The target was a DUF86 domain-containing protein from Cellulomonas.

Target sequence: MKRTTTDLADDALEHLTLIRRYVGEYGLDEEVALDAVALHLSSALDCIGKMPAADRDAACGSEWPQIRSLRNRIAHGYLWIEADVVRGVVREHLDGLEQRLVALVARPDPDV

Starting minibinder sequence: MRRLLINLEDRAEAFRIEELKSAIPALRRYFKGGFDEEDAERAASIVISLVRKRIGDEIADELEYLLSEEDIDTVGRFLMMFLYDLILAERRR

This is the structural model for those sequences.
Amino acid sequence: MKRTTTDLADDALEHLTLIRRYVGEYGLDEEVALDAVALHLSSALDCIGKMPAADRDAACGSEWPQIRSLRNRIAHGYLWIEADVVRGVVREHLDGLEQRLVALVARPDPDV
Amino acid sequence: MRRLLINLEDRAEAFRIEELKSAIPALRRYFKGGFDEEDAERAASIVISLVRKRIGDEIADELEYLLSEEDIDTVGRFLMMFLYDLILAERRR
Repeated sequence: MKRTTTDLADDALEHLTLIRRYVGEYGLDEEVALDAVALHLSSALDCIGKMPAADRDAACGSEWPQIRSLRNRIAHGYLWIEADVVRGVVREHLDGLEQRLVALVARPDPDV
Repeated sequence: MRRLLINLEDRAEAFRIEELKSAIPALRRYFKGGFDEEDAERAASIVISLVRKRIGDEIADELEYLLSEEDIDTVGRFLMMFLYDLILAERRR
């Protein structure tokens, strides 16, 4: 069954919730928690990558090429993300990504 | 799969952290070894056995079914998240 953008955005947001929990509880330097953060980030990016292009661009803004490059490196057998990249995304991009995903879930359905 | 992961995190206290840790080497080999199908099957078998032992047959059967319906990359990512999330949930206790 084809997943809707709302389904994908909800899934991505749940991954971001766990990222925030682990970062809040352990910080960005605890190795096991950072591994979990990286895996959840990878899964959120996979959800976004499955969206139609317009929705994906809404979620990522101008950052989709960099996010796609990261996702593609993971898909080539490297399912972990380098620690510094993970820290950078959490520090610089997590809030914006979350806000844009929330907006995708909340957008009006013209047929309702 | 995400829903199942969250449901299993709510039951993290049913697992023993030593058993969860014992599954990590098989999963790390799968991920760092380039998605070998045999390694993926072994890692999945270990995780399903732990869920069956500590949670029950119904949820273990659901996990097994969902993993059989997914591509190998999705299976591996879920299994790693499953183990790390459960280990971290246990450490909060």

All structures and outcomes below were predicted by computer, and none was checked by experiment.

## Trial 1: F35A and Y84F

The binder's Phe35, in a loop, made no lasting target contact. Its Tyr84, on helix 5, lay against the target's Val32, Asp35, Ala36 and Leu39 and hydrogen-bonded to Asp35.

Predicted affinity went down, and the starting design remained the baseline. The variant could not be placed reliably on the target. Phe lacks the tyrosine hydroxyl, but trimming Phe35 might also have loosened the binder's fold, so the cause stayed open.

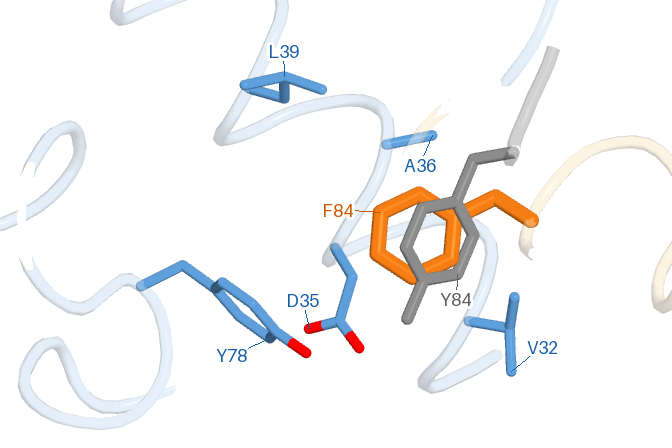
Y84F near the target's Val32, Asp35, Ala36 and Leu39, with the old side chain gray, the new one orange and target residues blue. Each close-up shows one of several predicted models, with close polar atoms joined by dashes; the text follows the consensus of the predictions, so the two can differ.

## Trial 2: I6G, Y84D and R92K

Besides Tyr84, these swaps replaced the binder's Ile6, which had no regular contact from helix 1, and Arg92, which formed a salt bridge with the target's Glu25 near Arg21.

Introducing them brought a predicted decline in binding, and they were dropped. No dependable complex emerged. Aspartate at position 84 could have repelled the target's Asp35, and glycine could have destabilized helix 1.

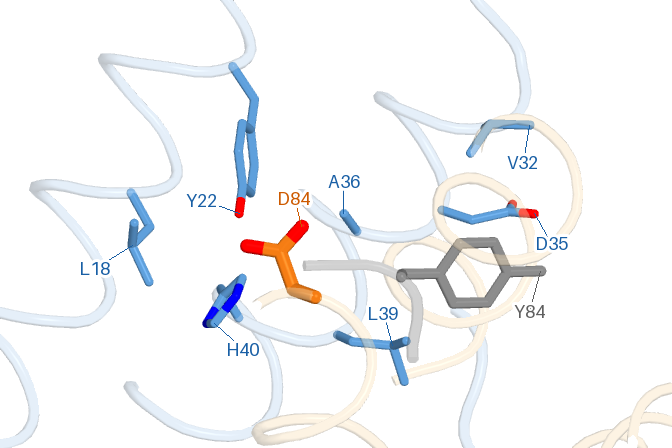
Y84D, overlaid on the baseline pose, near the target's Val32, Asp35, Ala36 and Leu39.

## Trial 3: F35L and L88P

The binder's Phe35 changed together with Leu88, a helix 5 residue that nestled among the target's Tyr22, Tyr26, Val32 and Ala33 and made a backbone hydrogen bond to Tyr26.

Modelling suggested poorer binding, so the baseline stood. The binding pose was uncertain. Proline disrupts helices and offers less hydrophobic surface, making L88P the likelier cause, though it was not tested alone.

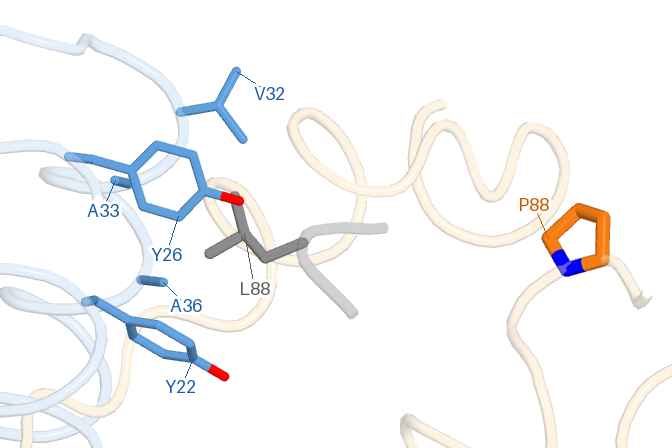
L88P, overlaid on the baseline pose, near the target's Tyr22, Tyr26, Val32 and Ala33.

## Trial 4: R2P and F31Q

The binder's Arg2, on helix 1, formed a salt bridge with the target's Glu14, and its loop residue Phe31 rested on the target's Leu79.

Under these swaps, the predicted interface became neither stronger nor weaker, and they were not kept. Gln31 made no lasting contact, while Pro2 touched the target's Asp11 and His15. The binder's Arg3 took over the Glu14 bridge, and its Ile6 and Glu9 reached the target's Leu18 and Arg21, respectively. These gains may have offset the losses, which included the binder's Met80 leaving the target's Leu39.

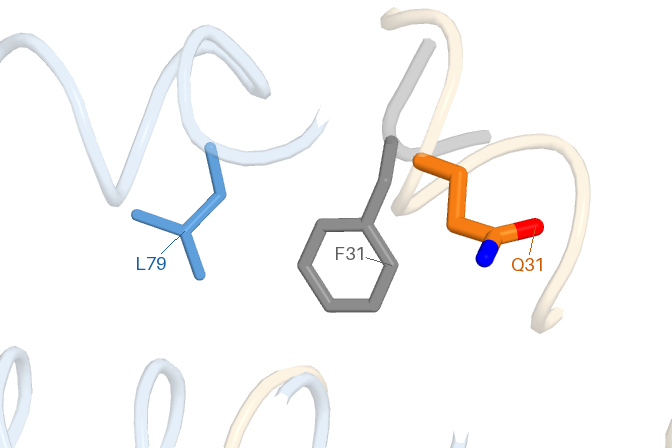
F31Q beside the target's Leu79.

## Trial 5: I6R and E9R

Neither Ile6 nor Glu9, about a turn apart on the binder's helix 1, had a persistent target contact in the baseline.

Predicted affinity went up, and this variant became the baseline. Both arginines formed salt bridges with the target's Glu14. Their long, positive side chains probably suited this acidic stretch of target helix, although their separate contributions were unknown.

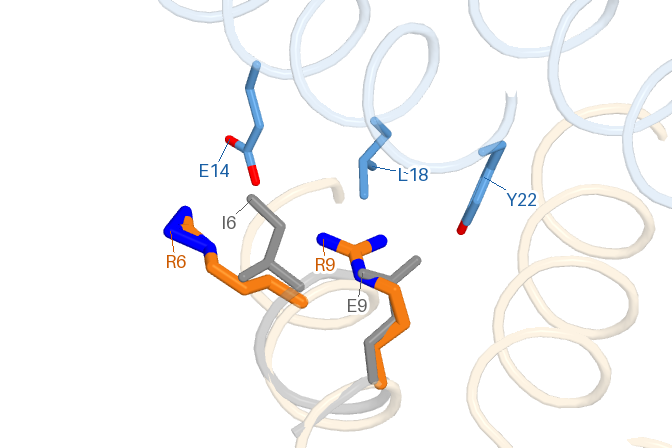
I6R and E9R near the target's Glu14, Leu18 and Tyr22.

## Trial 6: L27V, G33A and Y84L

The binder's Leu27, on helix 2, had no regular target contact, and its loop residue Gly33 only grazed the target's His76 and Gly77. Tyr84 still covered the target's Val32, Asp35, Ala36 and Leu39, with a hydrogen bond to Asp35.

The three swaps gave a predicted improvement in binding and were carried forward. Leu84 touched only the target's Asp35 and Ala36, Val27 and Ala33 made no lasting contact, and the binder's Phe31 left the target's Trp80. The contacts did not explain the gain, but the tyrosine's hydrogen bond was evidently dispensable here.

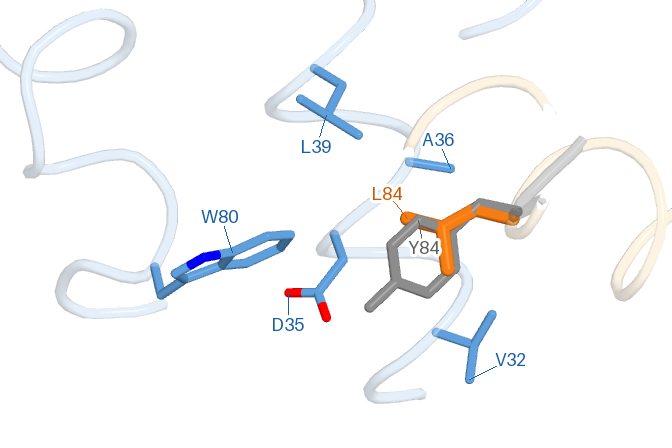
Y84L near the target's Val32, Asp35, Ala36 and Leu39.

## Trial 7: L84F, L88Y and R91S

All three positions lay on the binder's helix 5. Leu84 touched the target's Asp35 and Ala36, Leu88 filled the patch around Tyr22, Tyr26, Val32 and Ala33, and Arg91 formed a salt bridge with Glu30.

The calculation suggested far poorer binding, and the swaps were discarded. No reliable pose was found. Two aromatic rings on successive turns may have crowded the interface, while serine could not replace the salt bridge.

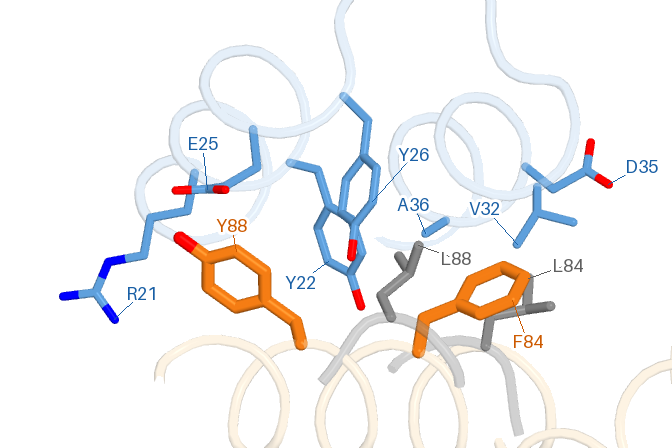
L84F and L88Y near the target's Tyr22, Tyr26, Val32, Asp35 and Ala36.

## Trial 8: R2Y and D85I

In the baseline, the binder's Arg2 formed salt bridges with the target's Asp11 and Glu14, close to the target's Arg3. Asp85, on binder helix 5, hydrogen-bonded to the target's Tyr22 and His40.

With these swaps, the interface was predicted to become much weaker, and the baseline stayed. The binder's placement was uncertain. Tyrosine carries no positive charge and isoleucine's side chain cannot hydrogen-bond, so either loss could have mattered.

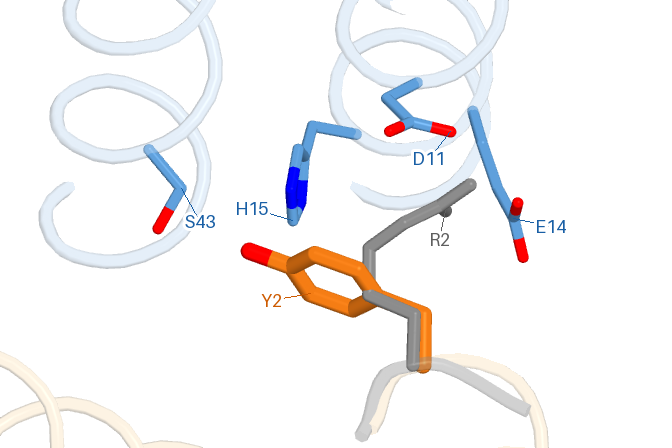
R2Y, overlaid on the baseline pose, near the target's Asp11, Glu14 and His15.

## Trial 9: R77E, D85E and R91P

Along the binder's helix 5, Arg77 brushed the target's Leu39, Ser42, Ser43, Asp46 and Ala75. Asp85 bonded to the target's Tyr22 and His40, and Arg91 paired with Glu30.

Predicted affinity fell sharply, and the variant, which had no dependable pose, was set aside. Each swap offered a possible reason: Glu77 brought negative charge near the target's Asp46, Glu85 lengthened a hydrogen-bonding side chain, and Pro91 removed a salt bridge while likely straining the helix.

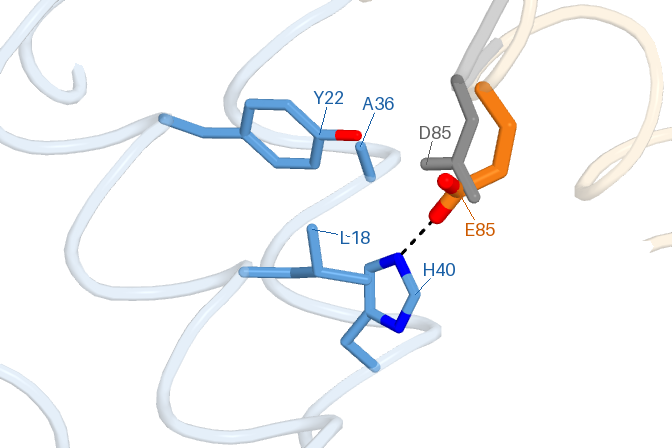
D85E near the target's Tyr22 and His40.

## Trial 10: D73E and R93A

Neither the binder's Asp73, on helix 5, nor its terminal Arg93 touched the target consistently.

Introducing the pair produced no real shift in predicted binding, and the baseline was retained. Both new residues stayed off the target, which probably explained the tolerance. Elsewhere, the binder's Arg92 gained contact with the target's Glu25, and its Arg2 lost the bridge to Glu14.

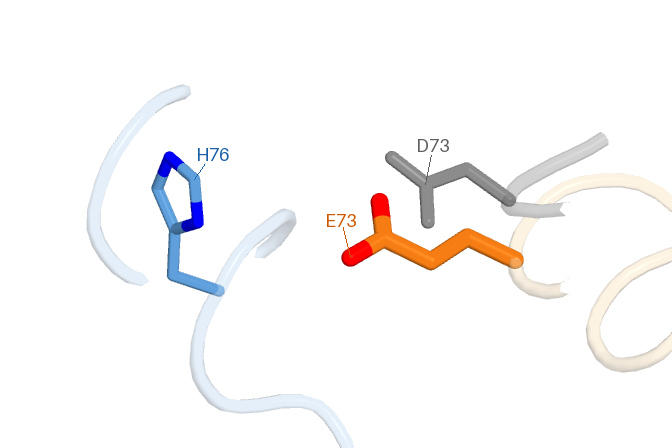
D73E with the target's His76.

## Trial 11: L84I, I87K and R93A

The binder's Leu84 rested on the target's Asp35 and Ala36. Ile87, a turn further along, skimmed the target's Val32, and Arg93 was free of lasting contacts.

Modelling suggested much poorer binding, so nothing was kept. The complex could not be positioned reliably. R93A had been tolerated in trial 10, which pointed toward the other swaps. Isoleucine branches closer to the backbone than leucine and may have fitted badly, while lysine brought a charge near the hydrophobic Val32.

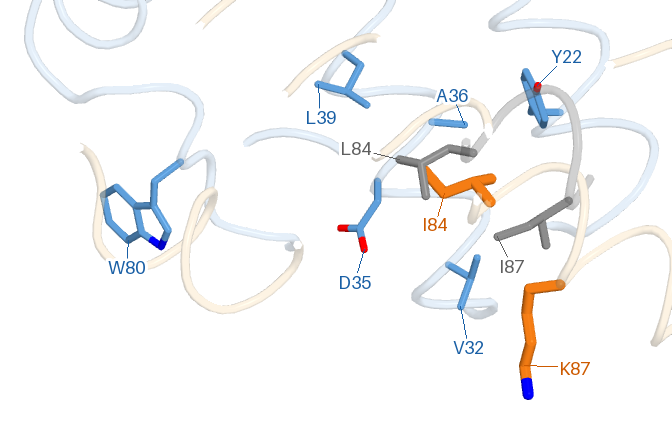
L84I and I87K near the target's Val32, Asp35 and Ala36.

## Trial 12: L88F

This single swap replaced the binder leucine held among the target's Tyr22, Tyr26, Val32 and Ala33.

Under L88F, the predicted interface became far weaker, and leucine stayed. No convincing pose remained. Since phenylalanine is also hydrophobic, size and shape were the probable cause. Together with the proline and tyrosine variants, this suggested a site closely fitted to leucine.

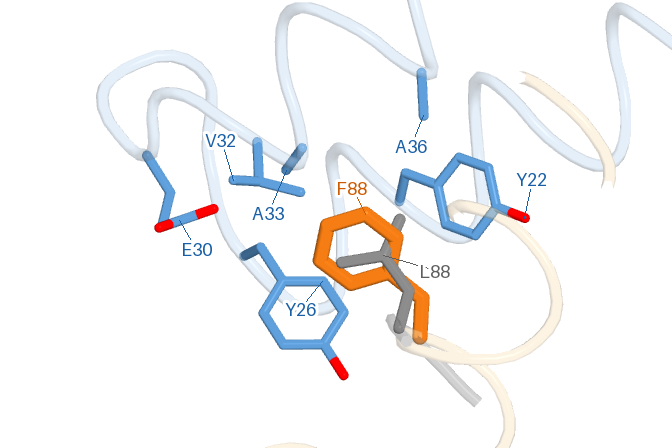
L88F among the target's Tyr22, Tyr26, Val32 and Ala33.

## Trial 13: R6K and R92L

The binder's Arg6 formed a salt bridge with the target's Glu14, while its Arg92 sat near the like charge of the target's Arg21.

Predicted affinity stayed about level, and the baseline did not change. Lys6 only grazed Glu14. Leu92 lay against the target's Glu25 and Tyr26, and the binder's Lys32 gained contact with the target's Leu79. Either these changes balanced out or none mattered much.

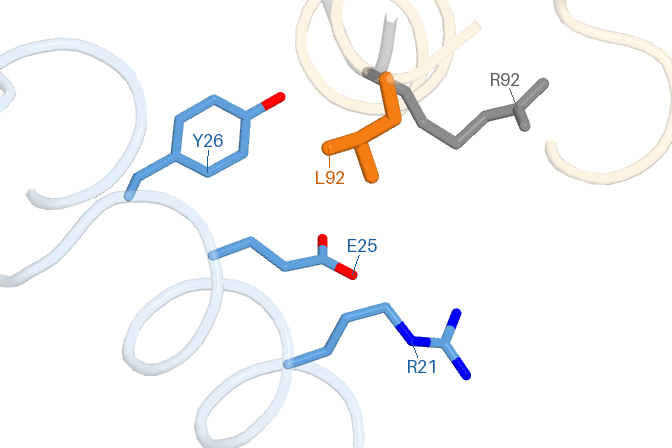
R92L near the target's Arg21, Glu25 and Tyr26.

## Trial 14: R6K

Here the binder's Arg6, bridged to the target's Glu14, was replaced alone.

Introducing lysine left predicted binding essentially unchanged, and arginine was retained. Lys6 again made only a glancing contact, and the binder's Arg92 touched the target's Glu25. Lysine's positive charge, together with the neighbouring arginines, probably sufficed. By comparison with trial 13, R92L also appeared roughly neutral.

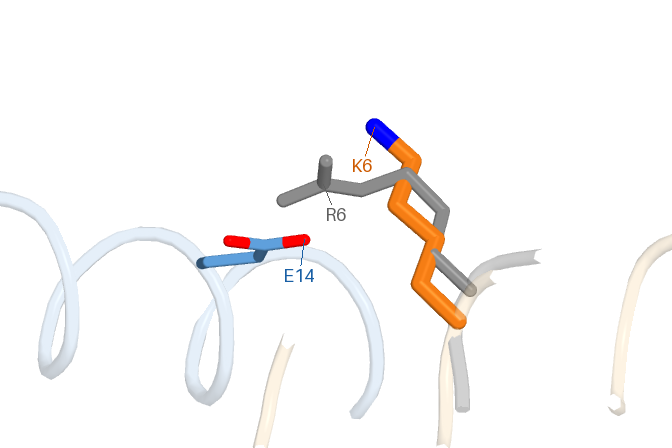
R6K beside the target's Glu14.

## Trial 15: E58S, M81L and D85E

The binder's Glu58, on helix 4, had no regular target contact. On helix 5, Met81 lay against the target's Leu39 and His40, and Asp85 bonded to Tyr22 and His40.

The calculation suggested far poorer binding, and the swaps were rejected. The pose was unreliable. Branched leucine may have fitted less well than flexible methionine, or glutamate may have been too long for the hydrogen bonds. Every variant lacking Asp85 had fared badly, though always with other swaps present.

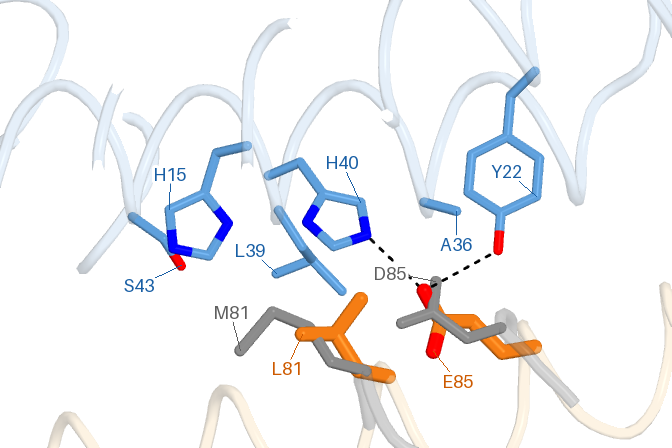
M81L and D85E near the target's Tyr22, Leu39 and His40.

## Trial 16: D73E and G76Q

The binder's Asp73 and Gly76 both sat on helix 5 without lasting target contacts.

With this pair, the interface was predicted to become stronger, giving a new baseline. Neither new residue touched the target consistently. However, the binder's Arg77 settled against the target's Ser42 and Asp46 and its Arg2 reached Asp10, while its Met80 left Leu39. Replacing glycine may have steadied the helix. That inference fitted the neutral result with D73E in trial 10, although G76Q was never tested alone.

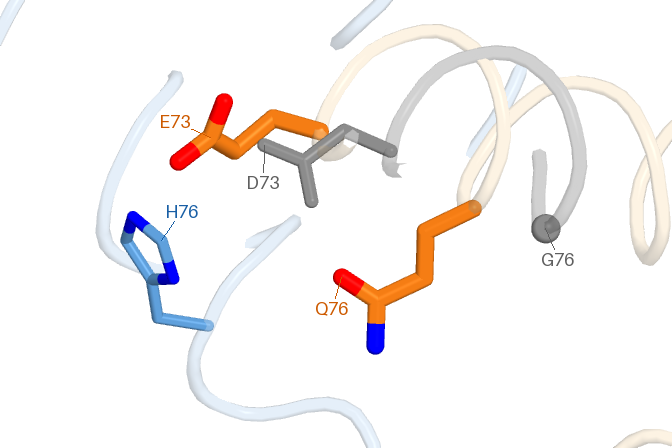
D73E and G76Q with the target's His76.

## Trial 17: R77Q

The binder's Arg77 now lay against the target's Ser42 and Asp46, forming a salt bridge with the latter.

Predicted affinity went down, so arginine stayed. Gln77 still hydrogen-bonded to Asp46, but the binder's Arg2 and Phe31 lost contact with the target's Asp10 and Tyr78, respectively. A neutral hydrogen bond was apparently a poor substitute for the charge pair.

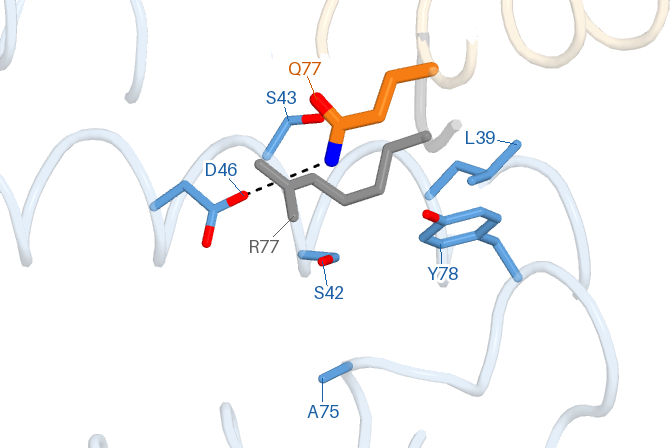
R77Q near the target's Ser42, Ser43 and Asp46.

## Trial 18: L5R

The binder's Leu5, on helix 1, had no persistent target contact.

Introducing arginine gave a predicted improvement in binding, and the swap was kept. Arg5 formed a salt bridge with the target's Asp11, while the binder's Arg2 gave up its own bridge to that residue and its Phe31 left the target's Tyr78. Another positive charge facing the acidic helix probably accounted for the gain.

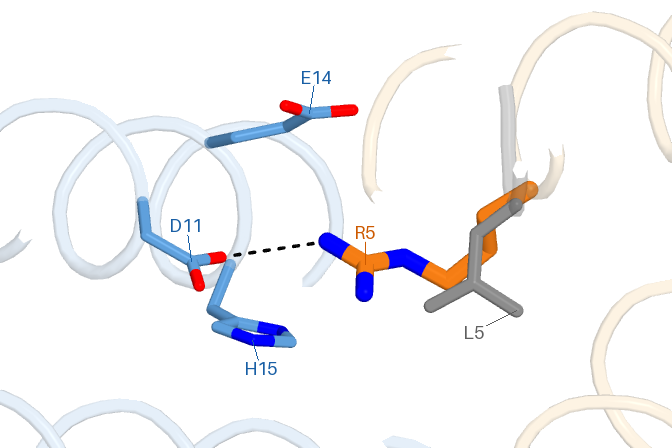
L5R near the target's Asp11, Glu14 and His15.

## The final design

The best design came from trial 18 and carried L5R, I6R, E9R, L27V, G33A, D73E, G76Q and Y84L. Its interface was modelled with confidence, and its predicted binding was far better than that of the starting design.

Final sequence: MRRLRRNLRDRAEAFRIEELKSAIPAVRRYFKAGFDEEDAERAASIVISLVRKRIGDEIADELEYLLSEEDIETVQRFLMMFLLDLILAERRR

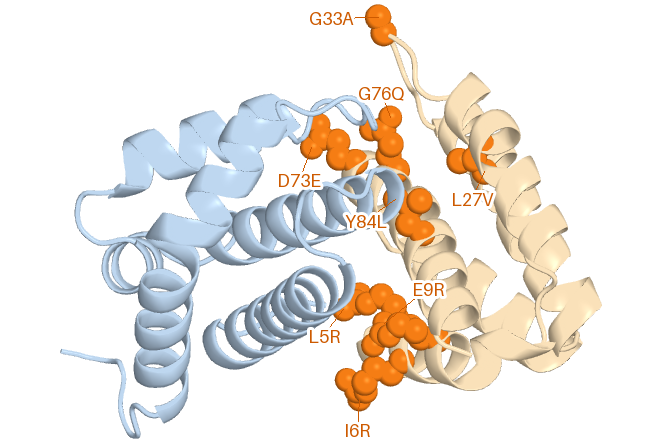
The final complex, with the target pale blue, the binder pale orange and the side chains that differ from the start as orange spheres.

The predictions favored a binder that engaged the target with two helices. On helix 1, they favored positive side chains at positions 2, 5, 6 and 9, facing the target's Asp7, Asp10, Asp11 and Glu14. Lysine served about as well as arginine at position 6.

On helix 5, the clearest preferences were Leu88, among the target's Tyr22, Tyr26, Val32 and Ala33, and Arg77, opposite Asp46. Evidence from combined swaps also supported flexible Met81 against the target's His15, Leu39 and His40, short, acidic Asp85 bonded to Tyr22 and His40, Leu84 over Asp35 and Ala36, and Arg91 paired with Glu30. Glutamine at position 76, which touched the target's Gly77 in the final model, appeared preferable to glycine, while positions 92 and 93 were tolerant.

The predictions argued against aromatic rings at position 88 and loss of the positive charge at 77. Less directly, they disfavored proline within helix 5, acidic residues facing the target's Asp35 or Asp46, and even conservative changes at 81, 84 and 85, where shape seemed to matter as much as chemistry.